# Minibinder variants against Clostridioides difficile ribosomal RNA large subunit methyltransferase H

The target is ribosomal RNA large subunit methyltransferase H from Clostridioides difficile.

Target sequence: MNISIVVVGKIKEKYLKLGIDEFKKRLSKYCKLEIIELDDEKAPENLSVKEMEIIKDKEGKKILGKIKHNSYVIALAIDGKGLSSEELAKTMSDLAVRGNSSLCFIIGGSLGLSDEVLGRADYRLSFSRMTFPHQMMRLILLEQIYRAYRINNGEPYHK

The binder is a helical miniprotein of 81 residues, starting from this sequence: GKKTPEEIKQEFRKLAEELKKIAKKRGSKKLSLVYEFMMYFVGKDDFVENLEYYARFFSALLKGVKLRKKVNPFFERYINQ

Here is the predicted structure of the unmutated complex.
């Protein structure tokens, strides 16, 4: 299965890059993983609602251009639906059984996701109603994908 | 005797809270982020069963941060198990 993560914003901190590389290494035996980092749009401090929507739409078009054709798309959204680790694992397993070879996760920028991206998404996922720092979201997602593969392969997951 | 999983989690939570206090005192975004990662992973069901992995991860995140001596030996207890 091919997994892509399309994320707005680039990580500059060396220790976060090392953490991401570690999860990429652990995932390499389960899937082909690609992380696509997009530059965030510069946003002036005093944005109107209309100006915010214009920026979100610009970011959204860049995101959509990176989604492979026929991908199942999961958008991370604060108002999304929660999944347990077991439910995420089952979703990924069911996609593989159905012959879906491409799964795309989307992490938006600070303004959120455009209506066009949300409309493209096959599922809106929330890990928590609490807002995590944006730098954590990518690592949290990678950990959850790794956990899903451990569950699906019958490896020790919890007690 | 051997420590229980909950005793091990409590030790990690105690360290995380110490790091949070230092982060606030120094205005350190890096230490604040380390605290958030520690609390997130300690709360997972498989934390203790994957303890060496998480200890290596936290040790790498704290590399180069000037802290009290016992922080590095704390993670080393779990890395060479």
């Amino acid at each position: 299965m091919n997994i892509s993560i399309v994320v707005v914003g680039k990580i500059k901190e060396k220790y976060l890059k090392l953490g991401i590389d570690e999860f990429k290494k652990r995932l390499s035996k389960y899937c082909k993983l690609e992380i696509i980092e997009l530059d965030d749009e510069k946003a002036p401090e005093n944005l109107s609602v209309k100006e915010m929507e214009i920026i979100k739409d610009k970011e959204g078009k860049k995101i959509l251009g990176k989604i492979k054709h026929n991908s199942y798309v999961i958008a991370l959204a604060i108002d999304g639906k929660g999944l347990s680790s077991e439910e995420l694992a089952k979703t990924m397993s069911d996609l593989a059984v159905r012959g879906n070879s491409s799964l795309c996760f989307i992490i938006g920028g600070s303004l959120g996701l455009s209506d066009e991206v949300l409309g493209r998404a096959d599922y809106r996922l929330s890990f928590s109603r609490m807002t995590f720092p944006h730098q954590m979201m990518r690592l949290i997602l990678l950990e959850q994908i790794y956990r899903a593969y451990r569950i699906n392969n019958g490896e020790p997951y919890h007690k | 005797g051997k420590k229980t999983p909950e005793e091990i989690k409590q030790e990690f939570r105690k360290l995380a809270e110490e790091l949070k206090k230092i982060a606030k005192k120094r205005g350190s975004k890096k230490l604040s982020l380390v605290y958030e990662f520690m609390m997130y992973f300690v709360g997972k069901d498989d934390f203790v069963e994957n303890l060496e992995y998480y200890a290596r991860f936290f040790s790498a995140l704290l590399k180069g941060v000037k802290l009290r001596k016992k922080v590095n030996p704390f993670f080393e207890r779990y890395i060479n198990q």

The site is mostly helical. Target residues Tyr15, Leu16, Leu18, Gly19, Phe23, Met136, Leu139 and Ile140 form a largely nonpolar surface, accompanied by charged Lys14, Glu22, Arg26, Glu143 and Arg147. Target loops contribute Glu13, Phe132, Pro133 and a tail that includes Tyr157 and His158. The binder faces this site with its second and third helices and the loop between them.

All structures and binding changes described here are computational predictions, not experimental observations. Each design is made from the best one so far, the incumbent, and compared with it.

1. What does F57S do in the binder's third helix? The design is predicted to bind more weakly, so the start remains the incumbent. Binder Phe57 rests against target Gly19 and Leu139. The serine variant cannot be placed reliably, but a small polar side chain would plausibly leave that nonpolar patch uncovered.

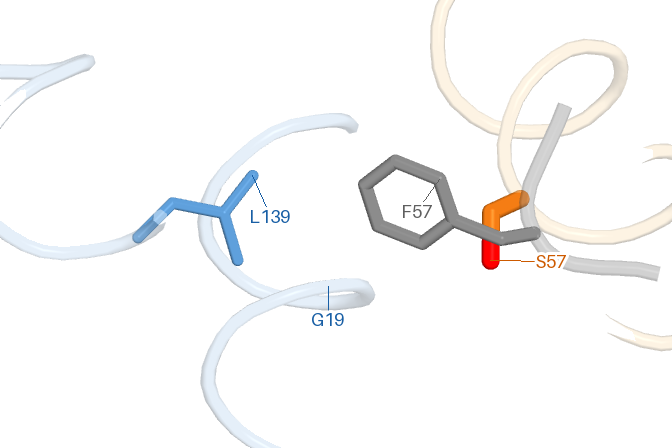
F57S, with the old side chain in gray, the new one in orange, and target Gly19 and Leu139 in blue. Here and below, any dashes link polar atoms that lie close in one sampled model; a bond that most other predictions lack is treated as absent in the text.

2. How does Y53W, on the same helix, compare? Predicted affinity is about the same, and the mutation is not kept. Binder Tyr53 lies against target Glu22. The modelled pose with tryptophan is uncertain, so it cannot show how the larger ring is accommodated.

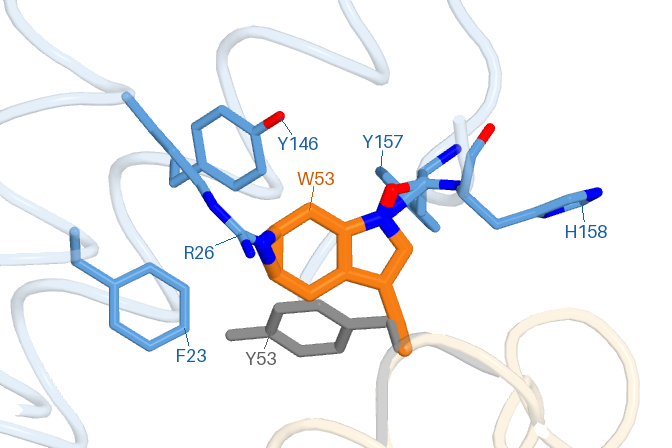
Y53W near target Phe23, Arg26 and Tyr157, with the old binder laid onto the new pose.

3. What follows from E49Q, early in the third helix? There is a slight predicted loss, and the incumbent stays. Binder Glu49 touches target Lys159, so removing its negative charge may weaken an attraction. Without a dependable pose for glutamine, that remains an inference.

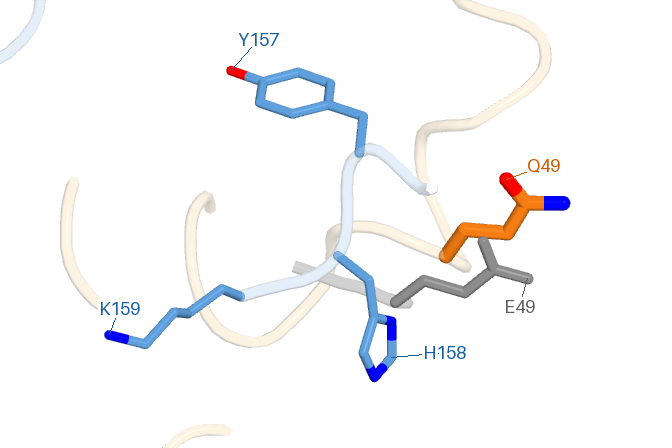
E49Q beside target Tyr157, His158 and Lys159.

4. How does the calculation treat Y53F? It favors this design, which becomes the incumbent. Binder Phe53 keeps the contact with target Glu22 and adds Gly19. Glycine has no side chain, and a ring without a hydroxyl may settle more easily over the helix surface it exposes. Elsewhere, binder Ala60 reaches target Lys14, while binder Tyr40 loses contact with target Phe132 and Ile140.

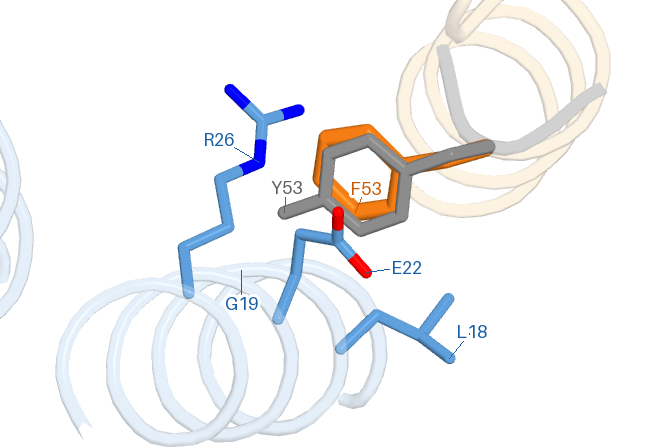
Y53F near target Leu18, Gly19, Glu22 and Arg26, with the old binder superposed on the new pose.

5. What happens when T37F's reverse, F37T, is combined with D45P and L61G? Predicted affinity increases greatly, and all three mutations are carried forward. On the second helix, binder Thr37 keeps target Met136 but gives up Leu139. In the loop, binder Pro45 retains target Tyr157 and loses Pro156. On the third helix, binder Gly61 only grazes target Tyr15, where leucine had rested, while binder Val34 gains contact with that tyrosine. Proline may stiffen the loop, and the smaller residues may let the helices settle differently, but no single mutation can be credited.

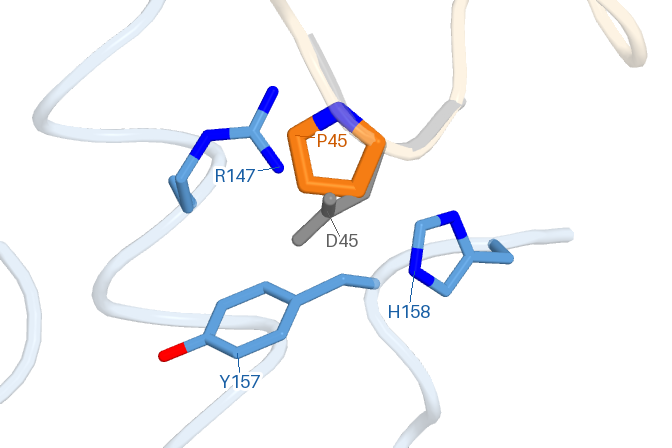
D45P near target Arg147, Tyr157 and His158, with the old binder laid onto the new pose.

6. What is the effect of P45H in the binder's loop? The design scores below the incumbent and is set aside. Where proline touches target Tyr157, histidine also reaches target Tyr146, Arg147 and His158, and hydrogen bonds to the Tyr157 backbone. These added contacts do not explain the predicted loss; proline's restraint on the backbone may matter more.

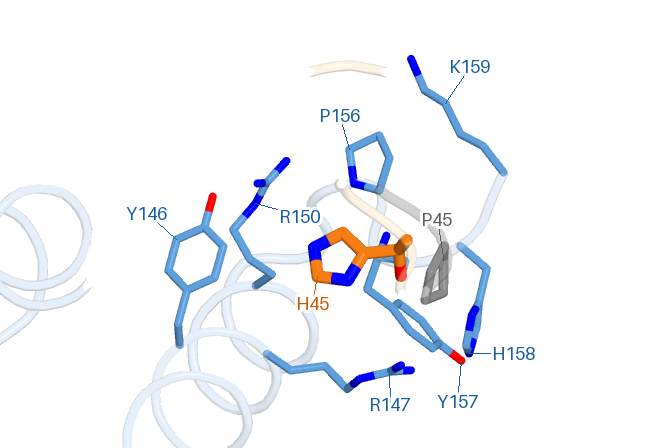
P45H among target Tyr146, Arg147, Tyr157 and His158.

7. How do T37F, P45E and G61M fare together? They are probably disfavored by the calculation, and none is kept. Binder Phe37 meets target Met136 as threonine did, and binder Met61 lies against target Tyr15. Binder Glu45 adds hydrogen bonds to the target's tail, including backbone pairing with Tyr157 and Lys159. However, binder Val34 loses target Tyr15 and binder Tyr40 loses target Ile140, which may offset those additions.

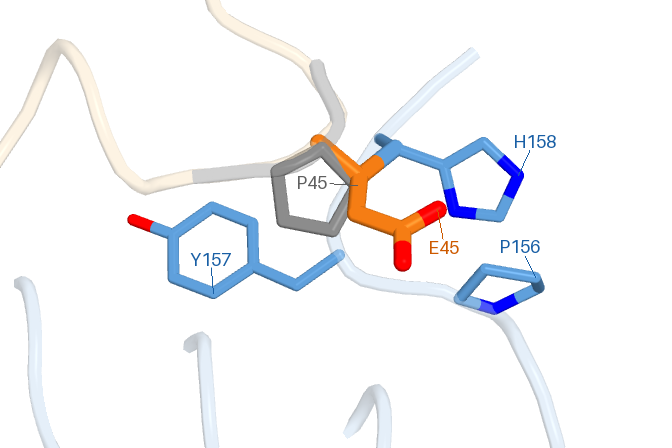
P45E beside target Pro156, Tyr157 and His158, with the old binder superposed on the new pose.

8. What does F53R do to predicted affinity? It decreases, so phenylalanine stays. Binder Phe53 lies against target Leu18 and Glu22. Arginine forms a salt bridge with Glu22 but also brings its positive charge close to target Arg26. That repulsion and the loss of nonpolar contact plausibly outweigh the new pairing.

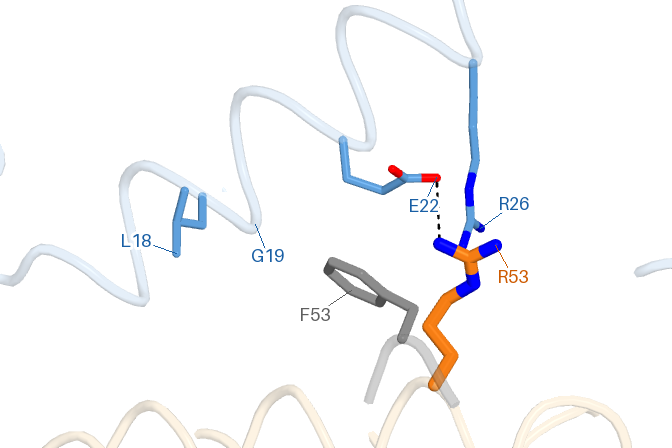
F53R with target Leu18, Gly19, Glu22 and Arg26.

9. Where does a design with P45E, Y54F and G61A rank? It is predicted to bind more weakly than the incumbent and is dropped. Binder Glu45 touches target Lys159 in place of proline's contact with Tyr157. On the third helix, binder Tyr54 brushes target Phe23 and Arg26, whereas phenylalanine finds no lasting partner. Binder Ala61 meets target Tyr15 as binder Val34 loses it. The cost cannot be assigned to any one mutation.

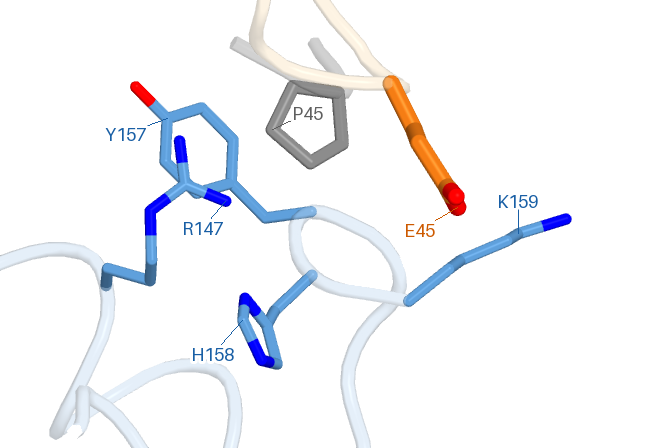
P45E near target Arg147, Tyr157, His158 and Lys159.

10. What comes of L33F, K44D and D46I? The result is a large predicted loss, and the incumbent stands. On the second helix, binder Phe33 keeps target Glu13, Pro133 and Met136 but loses leucine's contacts with Tyr15 and Leu16. In the loop, binder Ile46 gives up aspartate's salt bridge to target Arg26 and its contact with target Tyr157. Binder Asp44 takes over that bridge, but puts a negative charge beside target Glu143, where lysine had been. Both repulsion and poorer nonpolar fit could contribute.

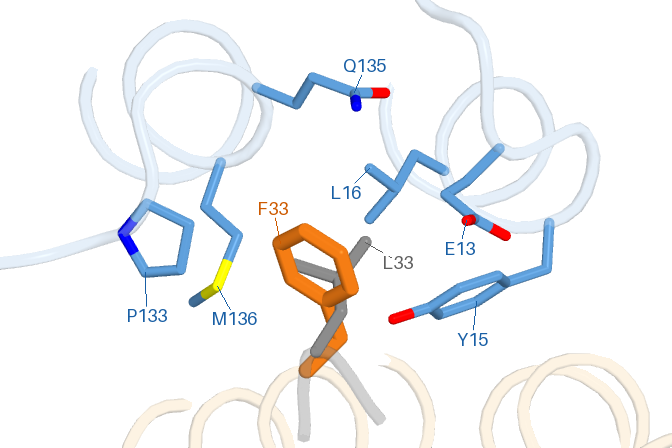
L33F among target Glu13, Tyr15, Leu16, Pro133 and Met136.

11. How does the combination of E36M, F41H and F57Y compare? It scores level with the incumbent and is not adopted. On the second helix, binder Met36 keeps target Pro133 but loses Met136, while binder His41 keeps target Leu139 but loses Phe23 and Glu143. Binder Tyr57 still covers target Tyr15 and Gly19, exchanging Leu16 for Leu18. Each mutation may be tolerated, or their effects may cancel.

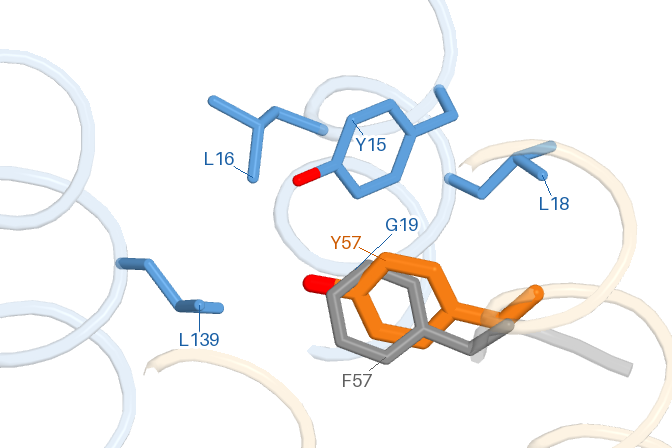
F57Y with target Tyr15, Leu16, Leu18, Gly19 and Leu139.

12. What does F53Y do in the current incumbent? The calculation strongly disfavors it, and phenylalanine is retained. Binder Tyr53 still touches target Glu22, but a hydrogen bond to the backbone of target Leu18 replaces the nonpolar contact with that residue. Binder Leu33 also loses target Glu13 and Met136. Together with design 4, this suggests that accommodating the hydroxyl costs more than a hydrogen bond repays.

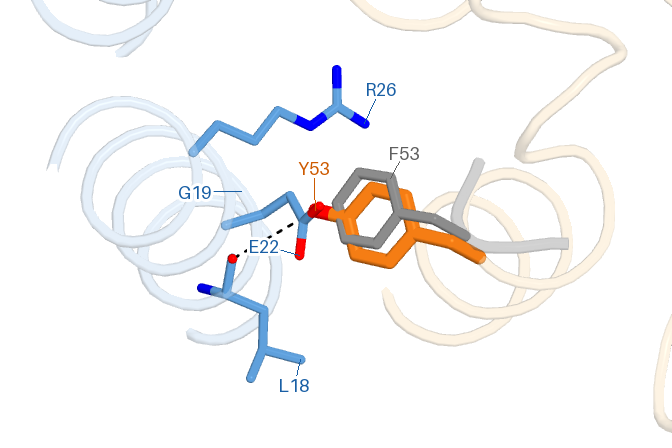
F53Y beside target Leu18, Gly19, Glu22 and Arg26.

13. What happens with E36L, T37F and G61M? Predicted affinity hardly moves, and the incumbent is unchanged. Binder Leu36 loses glutamate's contacts with target Pro133 and Met136, binder Phe37 keeps target Met136, and binder Met61 leans on target Tyr15. The pose shifts, and binder Tyr40 gains a hydrogen bond to target Arg147. Small residues at binder positions 37 and 61 therefore do not appear essential.

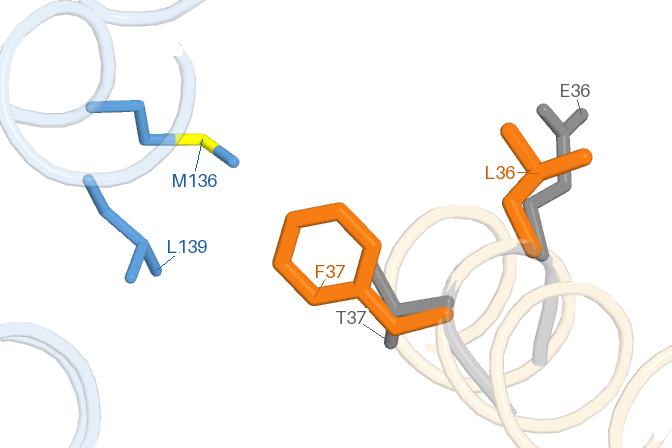
T37F and E36L near target Met136 and Leu139, with the old binder laid onto the new pose.

14. How does A60E, on the third helix, fare? It brings a large predicted gain, and this design becomes the incumbent. Binder Ala60 only skims target Tyr15 and Leu18, whereas glutamate extends along target Lys14 and Tyr15. Its length and its negative charge near lysine probably both help, although no salt bridge is modelled there. Nearby, binder Arg56 forms a salt bridge with target Glu22, and binder Phe53 gains target Gly19 and Phe23.

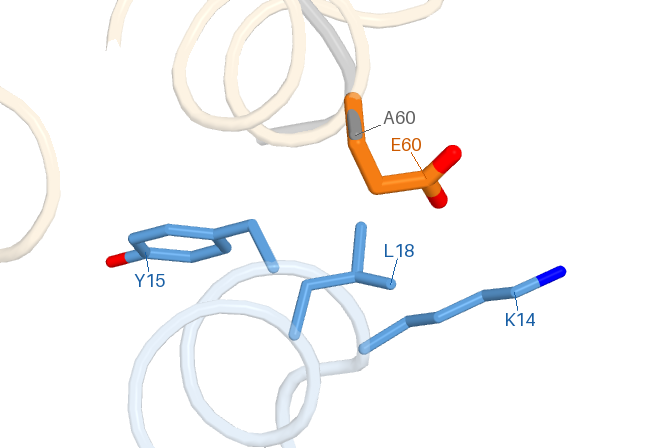
A60E with target Lys14, Tyr15 and Leu18.

15. What is the joint effect of K44Q, P45E and F57L? The calculation finds little difference, so they are not carried forward. Binder Gln44 hydrogen bonds to target Arg147, which lysine simply touched, and binder Glu45 has only a faint contact with target His158, where proline had rested. Binder Leu57 keeps target Tyr15 but loses Leu16, Gly19 and Leu139. New interactions may compensate, including a salt bridge from binder Lys30 to target Glu13 and a hydrogen bond from binder Thr37 to target Tyr15.

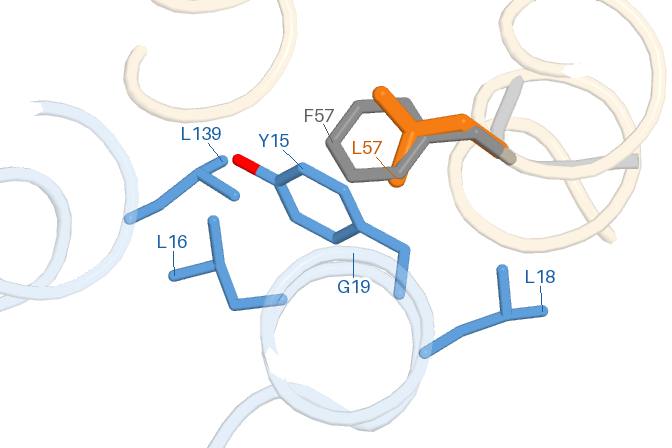
F57L near target Tyr15, Leu16, Leu18, Gly19 and Leu139.

16. What does F57M do alone? Predicted affinity decreases, and the incumbent remains. Binder Met57 keeps target Tyr15, Leu16 and Gly19 but not Leu139, and binder Thr37 loses target Met136. A flexible chain may fill this space less well than a ring. Leucine also lacked the Leu139 contact without a net predicted loss, though its accompanying mutations could have masked a cost.

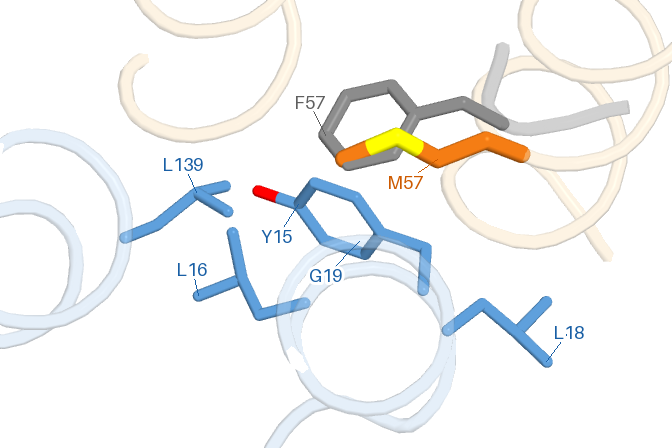
F57M among target Tyr15, Leu16, Leu18, Gly19 and Leu139.

17. How does G1M, at the binder's amino terminus, compare? It scores about the same as the incumbent and is not kept. Neither glycine nor methionine makes a persistent contact with the target. Differences elsewhere, such as a salt bridge from binder Glu49 to target Lys159, bring no net predicted gain.

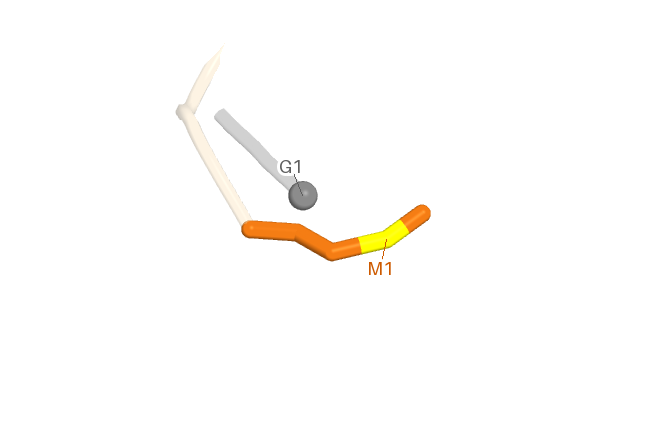
G1M, with no target residue close enough to be drawn.

The best overall is design 14, which carries F37T, D45P, Y53F, A60E and L61G. It is predicted to bind far more tightly than the start, and its interface is modelled with confidence.

Final sequence: GKKTPEEIKQEFRKLAEELKKIAKKRGSKKLSLVYETMMYFVGKPDFVENLEFYARFFSEGLKGVKLRKKVNPFFERYINQ

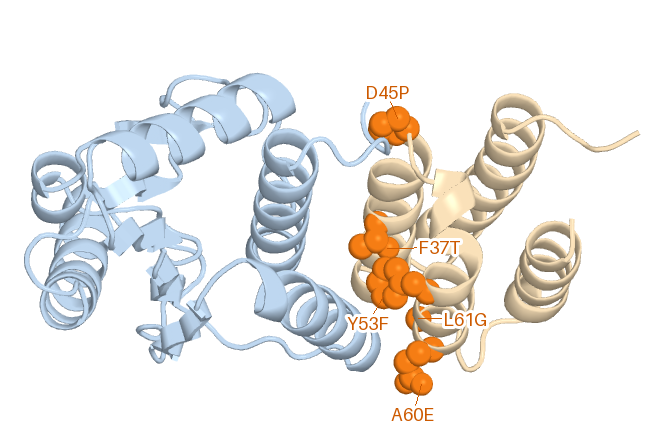
The whole final complex, with the target in pale blue, the binder in pale orange, and side chains that differ from the start as orange spheres.

The predictions favor a binder whose third helix lays nonpolar rings over the target surface around Gly19. Phenylalanine is preferred to tyrosine or arginine at binder position 53, and to serine or methionine at 57, where tyrosine and leucine were tolerated within combinations. At binder position 60, glutamate reaching target Lys14 and Tyr15 is strongly favored over alanine.

On the second helix, the modelled interface rests on binder Leu33, Glu36 and Thr37 around target Met136, binder Val34 against target Tyr15, and binder Phe41 against target Phe23 and Leu139. Binder Tyr40, which was never varied, hydrogen bonds to target Glu143 and Gln144. Binder Thr37, Pro45 and Gly61 are favored as a set, with separate support only for proline over histidine.

The calculations argue against a hydroxyl on the ring at binder position 53, and suggest caution with salt bridges that also bring a like charge near target Arg26 or Glu143. Extra contacts with the target's tail are not enough by themselves to raise predicted affinity.